# Side-chain swaps in a minibinder against a Larkinella HEPN domain-containing protein

A surface that mixes exposed hydrophobic side chains with arginines and lysines poses a chemical problem: a binder must cover the nonpolar groups without stranding the neighboring charges away from water or a partner. The target here, a HEPN domain-containing protein from Larkinella, presents such a surface to an 80-residue helical minibinder.

Target sequence: MFESIRSYFRLNRLAKAIYEAQQNQYPTFVQAAQACHKLIRKTRKDYSIVKHQQDEVYWVVRAKSAKALAQEGHTIL

Starting binder: SINDELDALEEELADTFDRYASRLSPEAKDVVFPFAIDLGNILYNATDDDVSDDTKRRIKSSATELLERFATLIRAYAAQ

Folding the sequences together gives this model.
């Protein structure tokens, strides 16, 4: 518990980012880019495209979620 | 940026908790840990793009005061 509060914060935030990513997952960059553009227009909120570090998977997520995913080794495009 | 300042407060919170955590009784931890979690969540939520800069500044000011009170409290528990 005592040495884990920083880890608790990181893991909790990562779980939220992964949950969001799974709702906006695409097999190609082009599909992710199209979805990202539509989401920005529809919601007027900032979205980023994140490439999974190993799989051919592209996520469209809010900026905070993109940052959390990047800290785990994924690539913000 | 204001988000960087909010992130710095979260880091200070974690540093403060971790510094004294091993010196706390189980009863003290039961009070202190939920407080730290709640404040950490408030600070993280404040970094959302939907939160205005004015609101972020108000939260930063309040959280700074709460963190000072938290540090005083945790030190007192650790001294017991």
């Amino acid at each position: 518990m005592f040495e884990s509060i920083r880890s608790y914060f990181r893991l909790n935030r990562l779980a939220k980012a992964i949950y969001e990513a799974q709702q906006n997952q695409y097999p190609t960059f082009v599909q992710a880019a199209q979805a990202c553009h539509k989401l920005i227009r529809k919601t007027r909120k900032d979205y980023s495209i994140v490439k999974h570090q190993q799989d051919e998977v592209y996520w469209v997520v809010r900026a905070k979620s993109a940052k959390a995913l990047a800290q785990e080794g994924h690539t913000i495009l | 940026s204001i988000n960087d300042e909010l992130d710095a407060l979260e880091e200070e919170l974690a540093d403060t908790f971790d510094r004294y955590a091993s010196r706390l009784s189980p009863e003290a931890k039961d009070v202190v840990f939920p407080f730290a979690i709640d404040l950490g969540n408030i600070l993280y939520n404040a970094t959302d793009d939907d939160v205005s800069d004015d609101t972020k500044r108000r939260i930063k000011s309040s959280a700074t005061e709460l963190l000072e009170r938290f540090a005083t409290l945790i030190r007192a528990y650790a001294a017991q």

All structures and binding effects below are computed predictions, not experimental findings. Each mutant is built from and compared with the reference, the best design so far, and its swaps carry forward only if it becomes the new reference.

## 1. E11Q + D15Q + Y44E

Binder Glu11 and Asp15, on helix 1, form salt bridges with target Arg6, while Tyr44, on helix 2, lies against target Arg13 and Lys64. Relative to the starting design, these swaps make the predicted interaction far weaker. The mutant cannot be placed reliably on the target, so its contacts are unknown. Neutralizing the partners of Arg6 is one plausible cause.

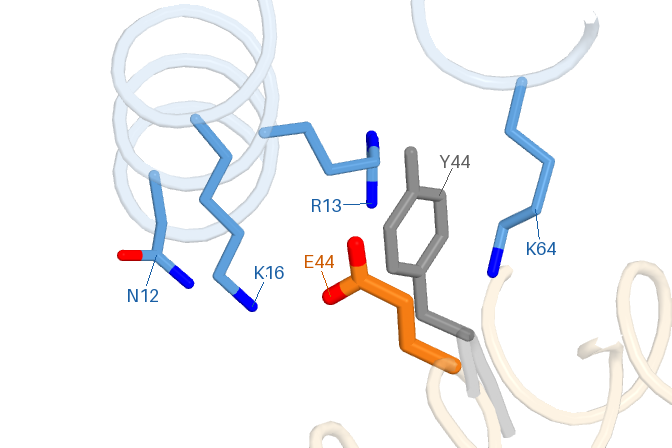
Y44E is shown near target Asn12, Arg13, Lys16 and Lys64, with the old side chain gray, the new one orange and target residues blue. In every panel, a dashed line is a polar contact in that particular model; the text follows the consensus of the predictions, so the two can differ.

## 2. D7E + E11M + F33L

Binder Asp7 pairs with target Lys67 and Glu11 with Arg6, while Phe33, on helix 2, covers target Met1 and Ile5. With these swaps, the complex is expected to be about as stable as before. Glu7 keeps the salt bridge, Met11 rests against Arg6, and Leu33 only grazes Ile5. A new hydrogen bond from binder Asp18 to the Arg6 backbone may help offset the losses.

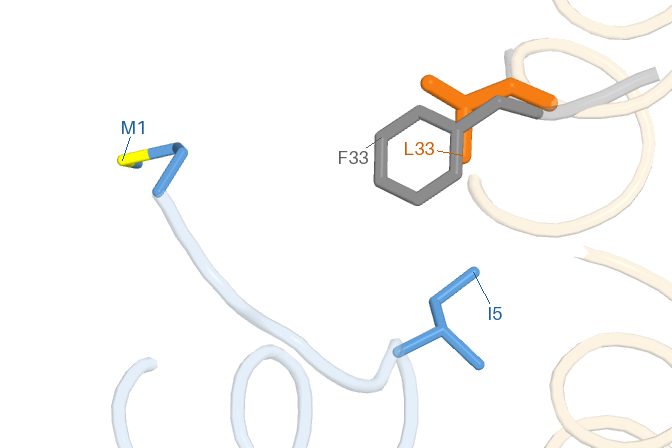
F33L is shown with target Met1 and Ile5.

## 3. F17L + D48N

Binder Phe17, on helix 1, contacts target Ile5, and loop residue Asp48 hardly reaches target Lys64. The mutant is predicted to underperform the reference. Leu17 still meets Ile5 and Asn48 hydrogen-bonds to Lys64, but binder Phe33 loses target Met1. A flat ring at position 17 may support the surrounding packing better than leucine does.

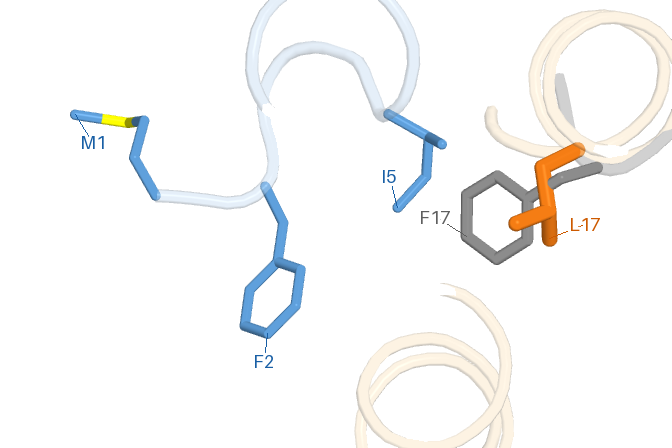
F17L is shown with target Met1, Phe2 and Ile5.

## 4. D15Y + A21D

On helix 1, binder Asp15 pairs with target Arg6, whereas Ala21 has no lasting target contact. The swaps weaken the modelled interaction. Tyr15 only brushes Arg6, and Asp21 sits at the fringe of target Glu3, another acid. Binder Asp7 also loses target Lys67. The lost salt bridges probably outweigh a new hydrogen bond between binder Asn41 and target Asn12.

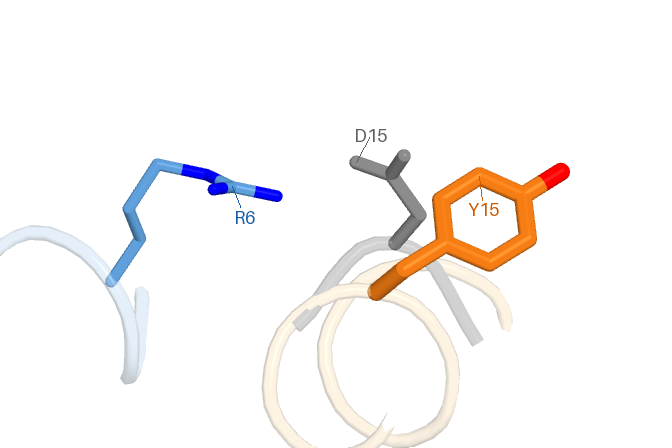
D15Y is shown with target Arg6.

## 5. F17H + G40Y

Binder Phe17 contacts target Ile5, and Gly40, on helix 2, makes a backbone hydrogen bond to target Arg13. With both swaps, the complex is predicted to be more stable, and this mutant becomes the reference. His17 retains Ile5. Tyr40 lies against target Phe9, Asn12 and Arg13, hydrogen-bonding to Asn12 and the Phe9 backbone. A ring with a polar tip plausibly suits this mixed surface, though His17 may also contribute.

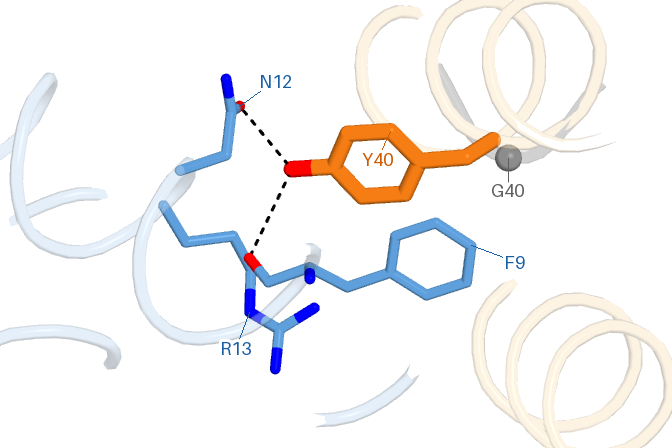
G40Y is shown with target Phe9, Asn12 and Arg13.

## 6. L13I + F33N + Y44R

Binder Leu13 touches target Phe9, Phe33 now covers target Ile5 and Tyr8, and Tyr44 meets target Arg13 and Lys64. In the prediction, this set falls short of the reference. Ile13 keeps Phe9, but Asn33 loses Tyr8, and Arg44 brings positive charge beside Arg13 and Lys64. Repulsion and reduced hydrophobic cover are both likely costs.

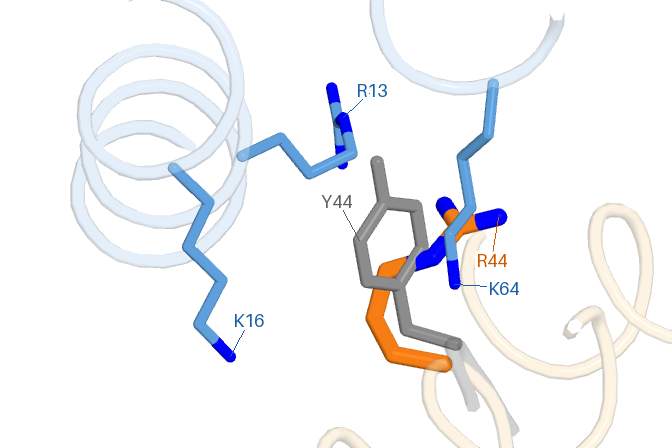
Y44R is shown with target Arg13, Lys16 and Lys64.

## 7. D15Q + Y40G + Y44E

Binder Asp15 pairs with target Arg6, Tyr40 spans target Phe9, Asn12 and Arg13, and Tyr44 meets Arg13 and Lys64. Relative to the reference, the computed interaction is far weaker. Glu44 forms salt bridges with Arg13 and Lys64, but Gln15 and Gly40 scarcely reach the target. The new ion pairs apparently cannot repay the loss of the ring at 40 and the charge at 15.

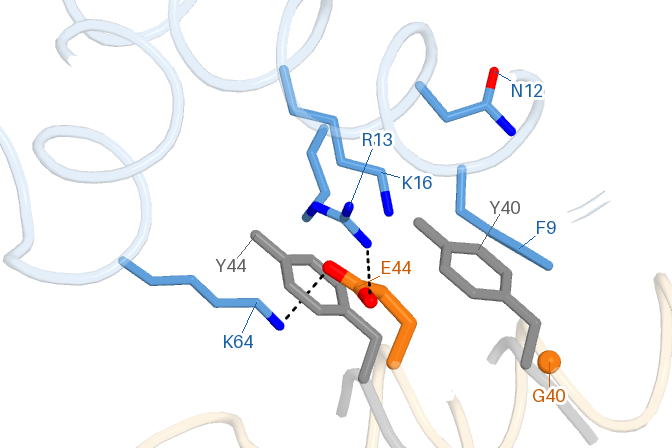
Y44E and Y40G are shown with target Phe9, Asn12, Arg13, Lys16 and Lys64.

## 8. D18W + D50Q

Binder Asp18 hydrogen-bonds to target Ser4 and the Ile5 backbone, while loop residue Asp50 pairs with target Lys45 and Arg62. With these swaps, the complex is expected to be much less stable. No dependable binding arrangement emerges. Removing acids from both ends of the interface may be responsible, as may the bulk of tryptophan.

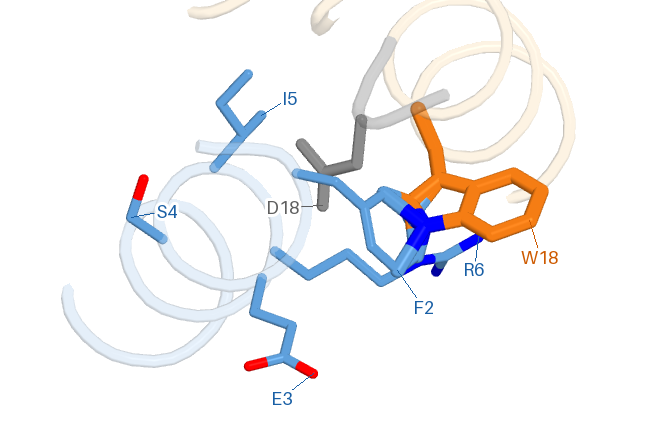
D18W is shown with target Phe2 through Arg6.

## 9. A14S + A36V

Binder Ala14 sits against target Arg6 and Phe9, and Ala36, on helix 2, lightly touches target Ile5 and Phe9. The pair is predicted to underperform the reference by a wide margin. Val36 reaches Ile5 and Ser14 keeps Arg6, but binder positions 10, 13 and 14 all lose Phe9. Added polarity or bulk may disturb the close fit around that ring.

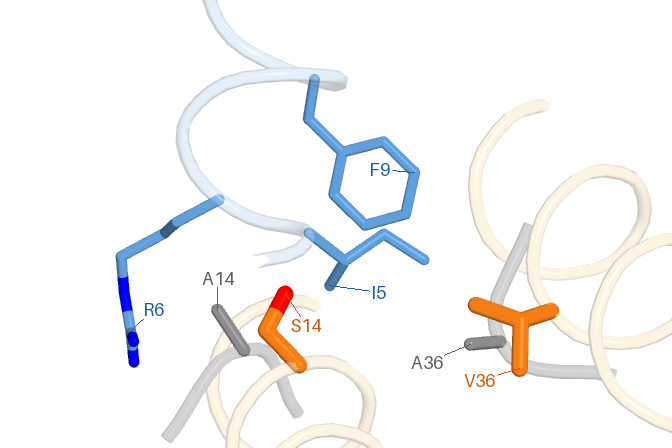
A14S and A36V are shown with target Ile5, Arg6 and Phe9.

## 10. F33W + D49E

Binder Phe33 covers target Ile5 and Tyr8, while loop residue Asp49 pairs with target Arg62 but lies near target Asp46. The swaps strengthen the predicted interaction, and the mutant becomes the reference. Trp33 extends its cover to target Phe2, and Glu49 keeps Arg62 without the close approach to Asp46. Broader packing, reduced repulsion or both could explain the gain.

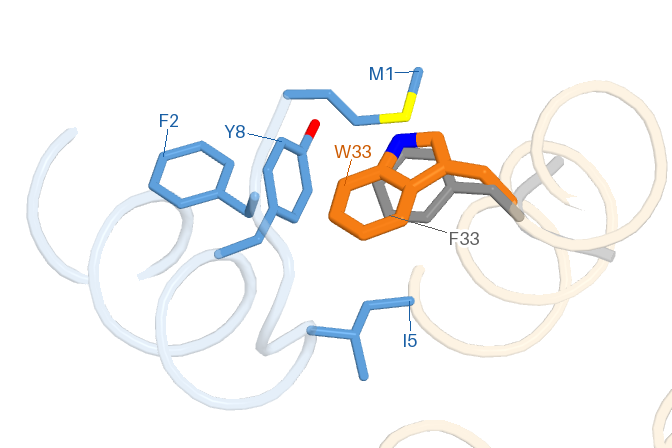
F33W is shown with target Met1, Phe2, Ile5 and Tyr8.

## 11. A36I + Y44D + L67V

Binder Ala36 grazes target Ile5 and Phe9, Tyr44 meets target Arg13 and Lys64, and Leu67, on helix 3, has no regular target contact. With these swaps, the modelled complex is less stable. Asp44 pairs with target Arg13, Lys16 and Lys64, and Ile36 reaches Ile5, but binder Leu13 and Ala14 lose Phe9. That loss also accompanies A36V, suggesting that bulk at 36 displaces the ring. Val67 might separately affect the binder's fold.

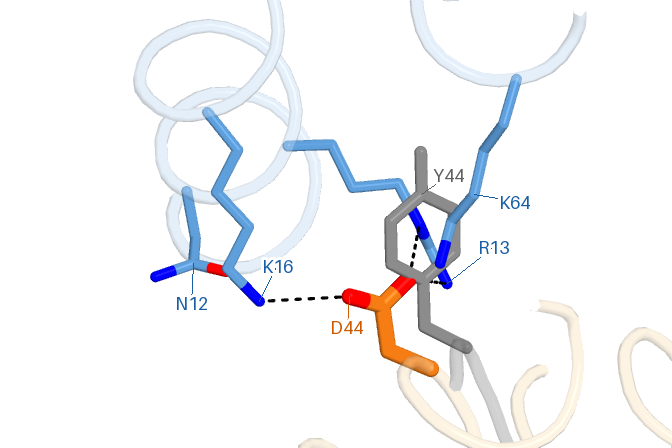
Y44D is shown with target Asn12, Arg13, Lys16 and Lys64.

## 12. D7E + D18N + Y40L

Binder Asp7 pairs with target Lys67, Asp18 contacts target Ser4 and Ile5, and Tyr40 spans target Phe9, Asn12 and Arg13. This set is computed to fall far behind the reference. Glu7 keeps its salt bridge, and Asn18 keeps the hydrogen bond to the Ile5 backbone. Leu40 touches Ile5 and Phe9 but cannot supply tyrosine's hydrogen bonds, which is probably part of the cost.

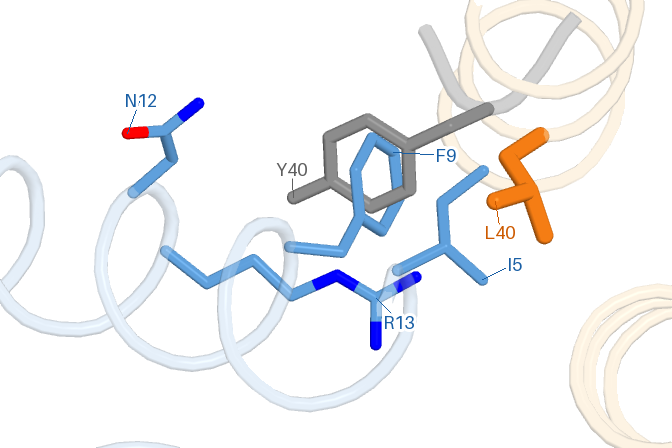
Y40L is shown with target Ile5, Phe9, Asn12 and Arg13.

## 13. E10I + E11A

Binder Glu10 rests on target Phe9 and pairs with Arg13, while Glu11 pairs with target Arg6. Relative to the reference, the predicted interaction is weaker. Ile10 keeps Phe9, but the salt bridges disappear, as does the hydrogen bond from binder Tyr40 to the Phe9 backbone. Poorer charge matching along helix 1 is a likely reason.

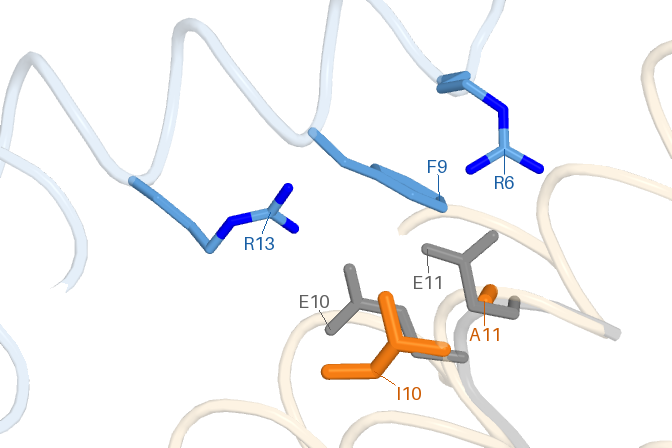
E10I and E11A are shown with target Arg6, Phe9 and Arg13.

## 14. E11G + A14G + K29G

Binder Glu11 pairs with target Arg6, Ala14 sits against Arg6 and Phe9, and Lys29 now has no persistent target contact. With the glycines in place, the complex is expected to be far less stable. Gly11 and Gly14 make only marginal contact, and binder Tyr40 slips off target Arg13. Besides removing side chains, glycine may loosen the helices.

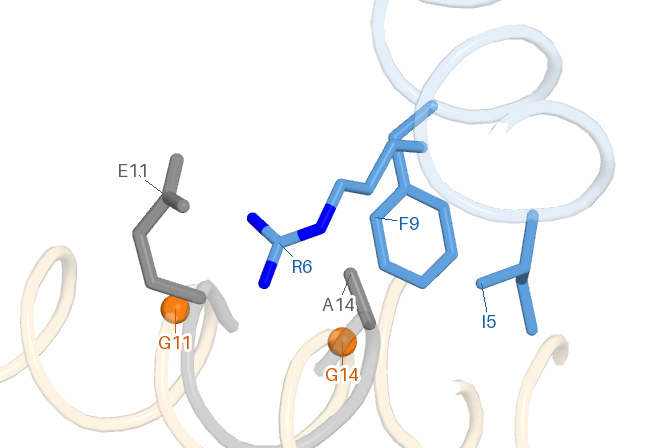
A14G and E11G are shown with target Ile5, Arg6 and Phe9.

## 15. K29Y + I37M

On helix 2, binder Lys29 lacks a steady partner, and Ile37 contacts target Ile5 and Tyr8. The mutant is predicted to trail the reference by a large margin. Tyr29 reaches target Met1, Met37 trades Ile5 for target Phe9, and binder Asp7 loses target Lys67. Branched isoleucine may fit better than flexible methionine, but the contacts do not explain so large a drop.

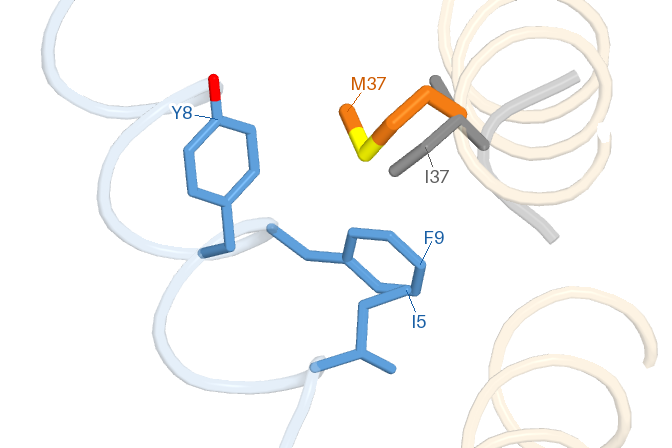
I37M is shown with target Ile5, Tyr8 and Phe9.

## 16. E10I + D18E + Y44D

Binder Glu10 contacts target Phe9 and Arg13, Asp18 contacts target Ser4 and Ile5, and Tyr44 meets target Arg13 and Lys64. The swaps make the computed interaction stronger, and this mutant becomes the reference.

Asp44 forms salt bridges with target Arg13, Lys16 and Lys64. Glu18 pairs with target Arg6 and hydrogen-bonds to its backbone. Ile10 keeps Phe9, while binder Asp7 picks up Arg13. Better charge matching probably helps, but E10I and Y44D each appear in earlier, poorer mutants, so the gain may depend on Glu18, on the combination, or on omitting their earlier companions.

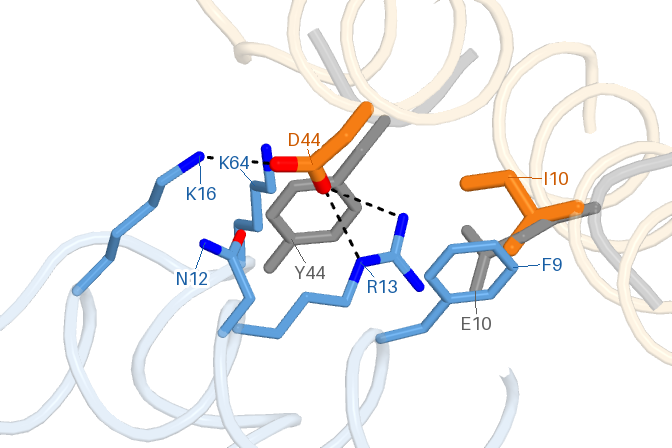
Y44D and E10I are shown with target Phe9, Asn12, Arg13, Lys16 and Lys64.

## 17. D7E + A14M

Binder Asp7 pairs with target Arg13 and Lys67, and Ala14 sits against target Arg6 and Phe9. With these swaps, the complex is predicted to be less stable. Glu7 keeps only Arg13. Met14 adds target Ile5, but binder Ile10 loses Phe9 and binder Ile37 loses Ile5, suggesting that the larger side chain crowds its neighbors.

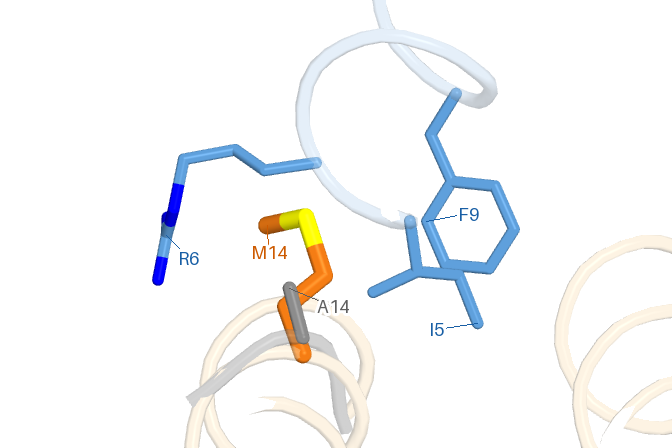
A14M is shown with target Ile5, Arg6 and Phe9.

## 18. I10V + E18K + D48E

Binder Ile10 touches target Phe9, Glu18 holds target Arg6, and Asp48 skims target Lys64. In the prediction, this set performs far below the reference. Val10 retains Phe9 and Glu48 pairs with Lys64, but Lys18 disengages and binder Glu49 loses its hydrogen bonds to the target backbone. Charge reversal beside Arg6 and a rearranged loop are both plausible causes.

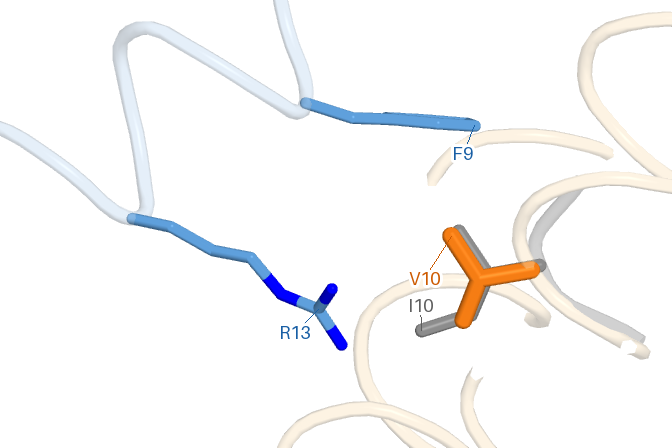
I10V is shown with target Phe9 and Arg13.

## 19. L13F + W33I

Binder Leu13 touches target Phe9, and Trp33 covers target Ile5 and Tyr8. Relative to the reference, the modelled interaction is much weaker. Phe13 still meets Phe9, but Ile33 makes no lasting contact, and binder Ile37 loses Ile5. Uncovering this hydrophobic patch probably matters, although extra bulk at 13 may contribute.

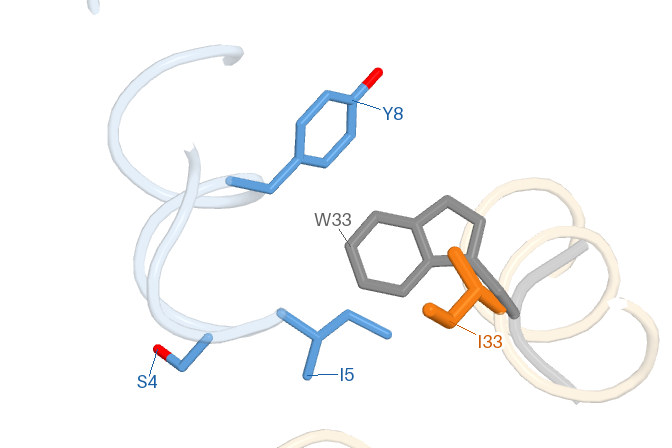
W33I is shown with target Ser4, Ile5 and Tyr8.

## What the target favors

The best design is mutant 16, which carries E10I + F17H + D18E + F33W + G40Y + Y44D + D49E. It is predicted to bind far better than the starting design, with a confidently modelled interface.

Final binder: SINDELDALIEELADTHERYASRLSPEAKDVVWPFAIDLYNILDNATDEDVSDDTKRRIKSSATELLERFATLIRAYAAQ

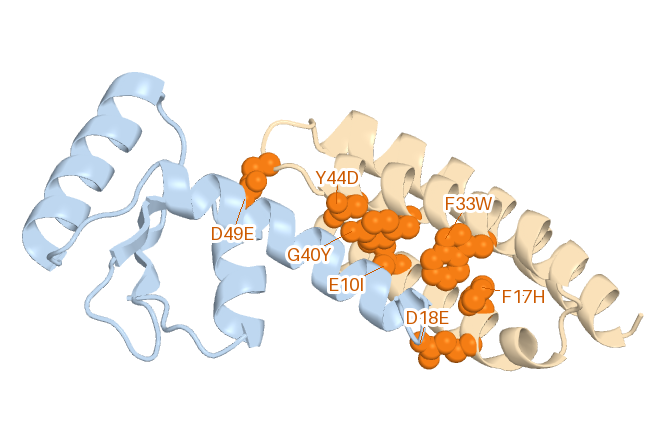
The final complex shows the target in pale blue and the binder in pale orange, with side chains that differ from the start as orange spheres.

Because every mutant combines swaps, preferences at single positions remain inferences. The predictions favor a closely fitted center over target Ile5, Tyr8 and Phe9. On the binder, this means aliphatic side chains at 10, 13 and 37, a ring at 17, a large aromatic at 33, and alanines at 14 and 36. Tyrosine at 40 adds both packing and hydrogen bonds to target Phe9 and Asn12.

Around that center, the predictions favor acids. Binder positions 11, 15 and 18 surround target Arg6, and positions 7 and 44 serve the target's cluster of Arg13, Lys16, Lys64 and Lys67. In the binder's loop, Asp50 pairs with target Lys45 and Arg62, while Glu49 hydrogen-bonds to the backbone of target Ala63 and Lys64.

The predictions disfavor binders with positive charge at 18 or 44, no acid at 15 or 18, a replacement for Ala14 or Tyr40, or more bulk at 36. An added salt bridge is not expected to rescue a design that loses its fit around target Phe9.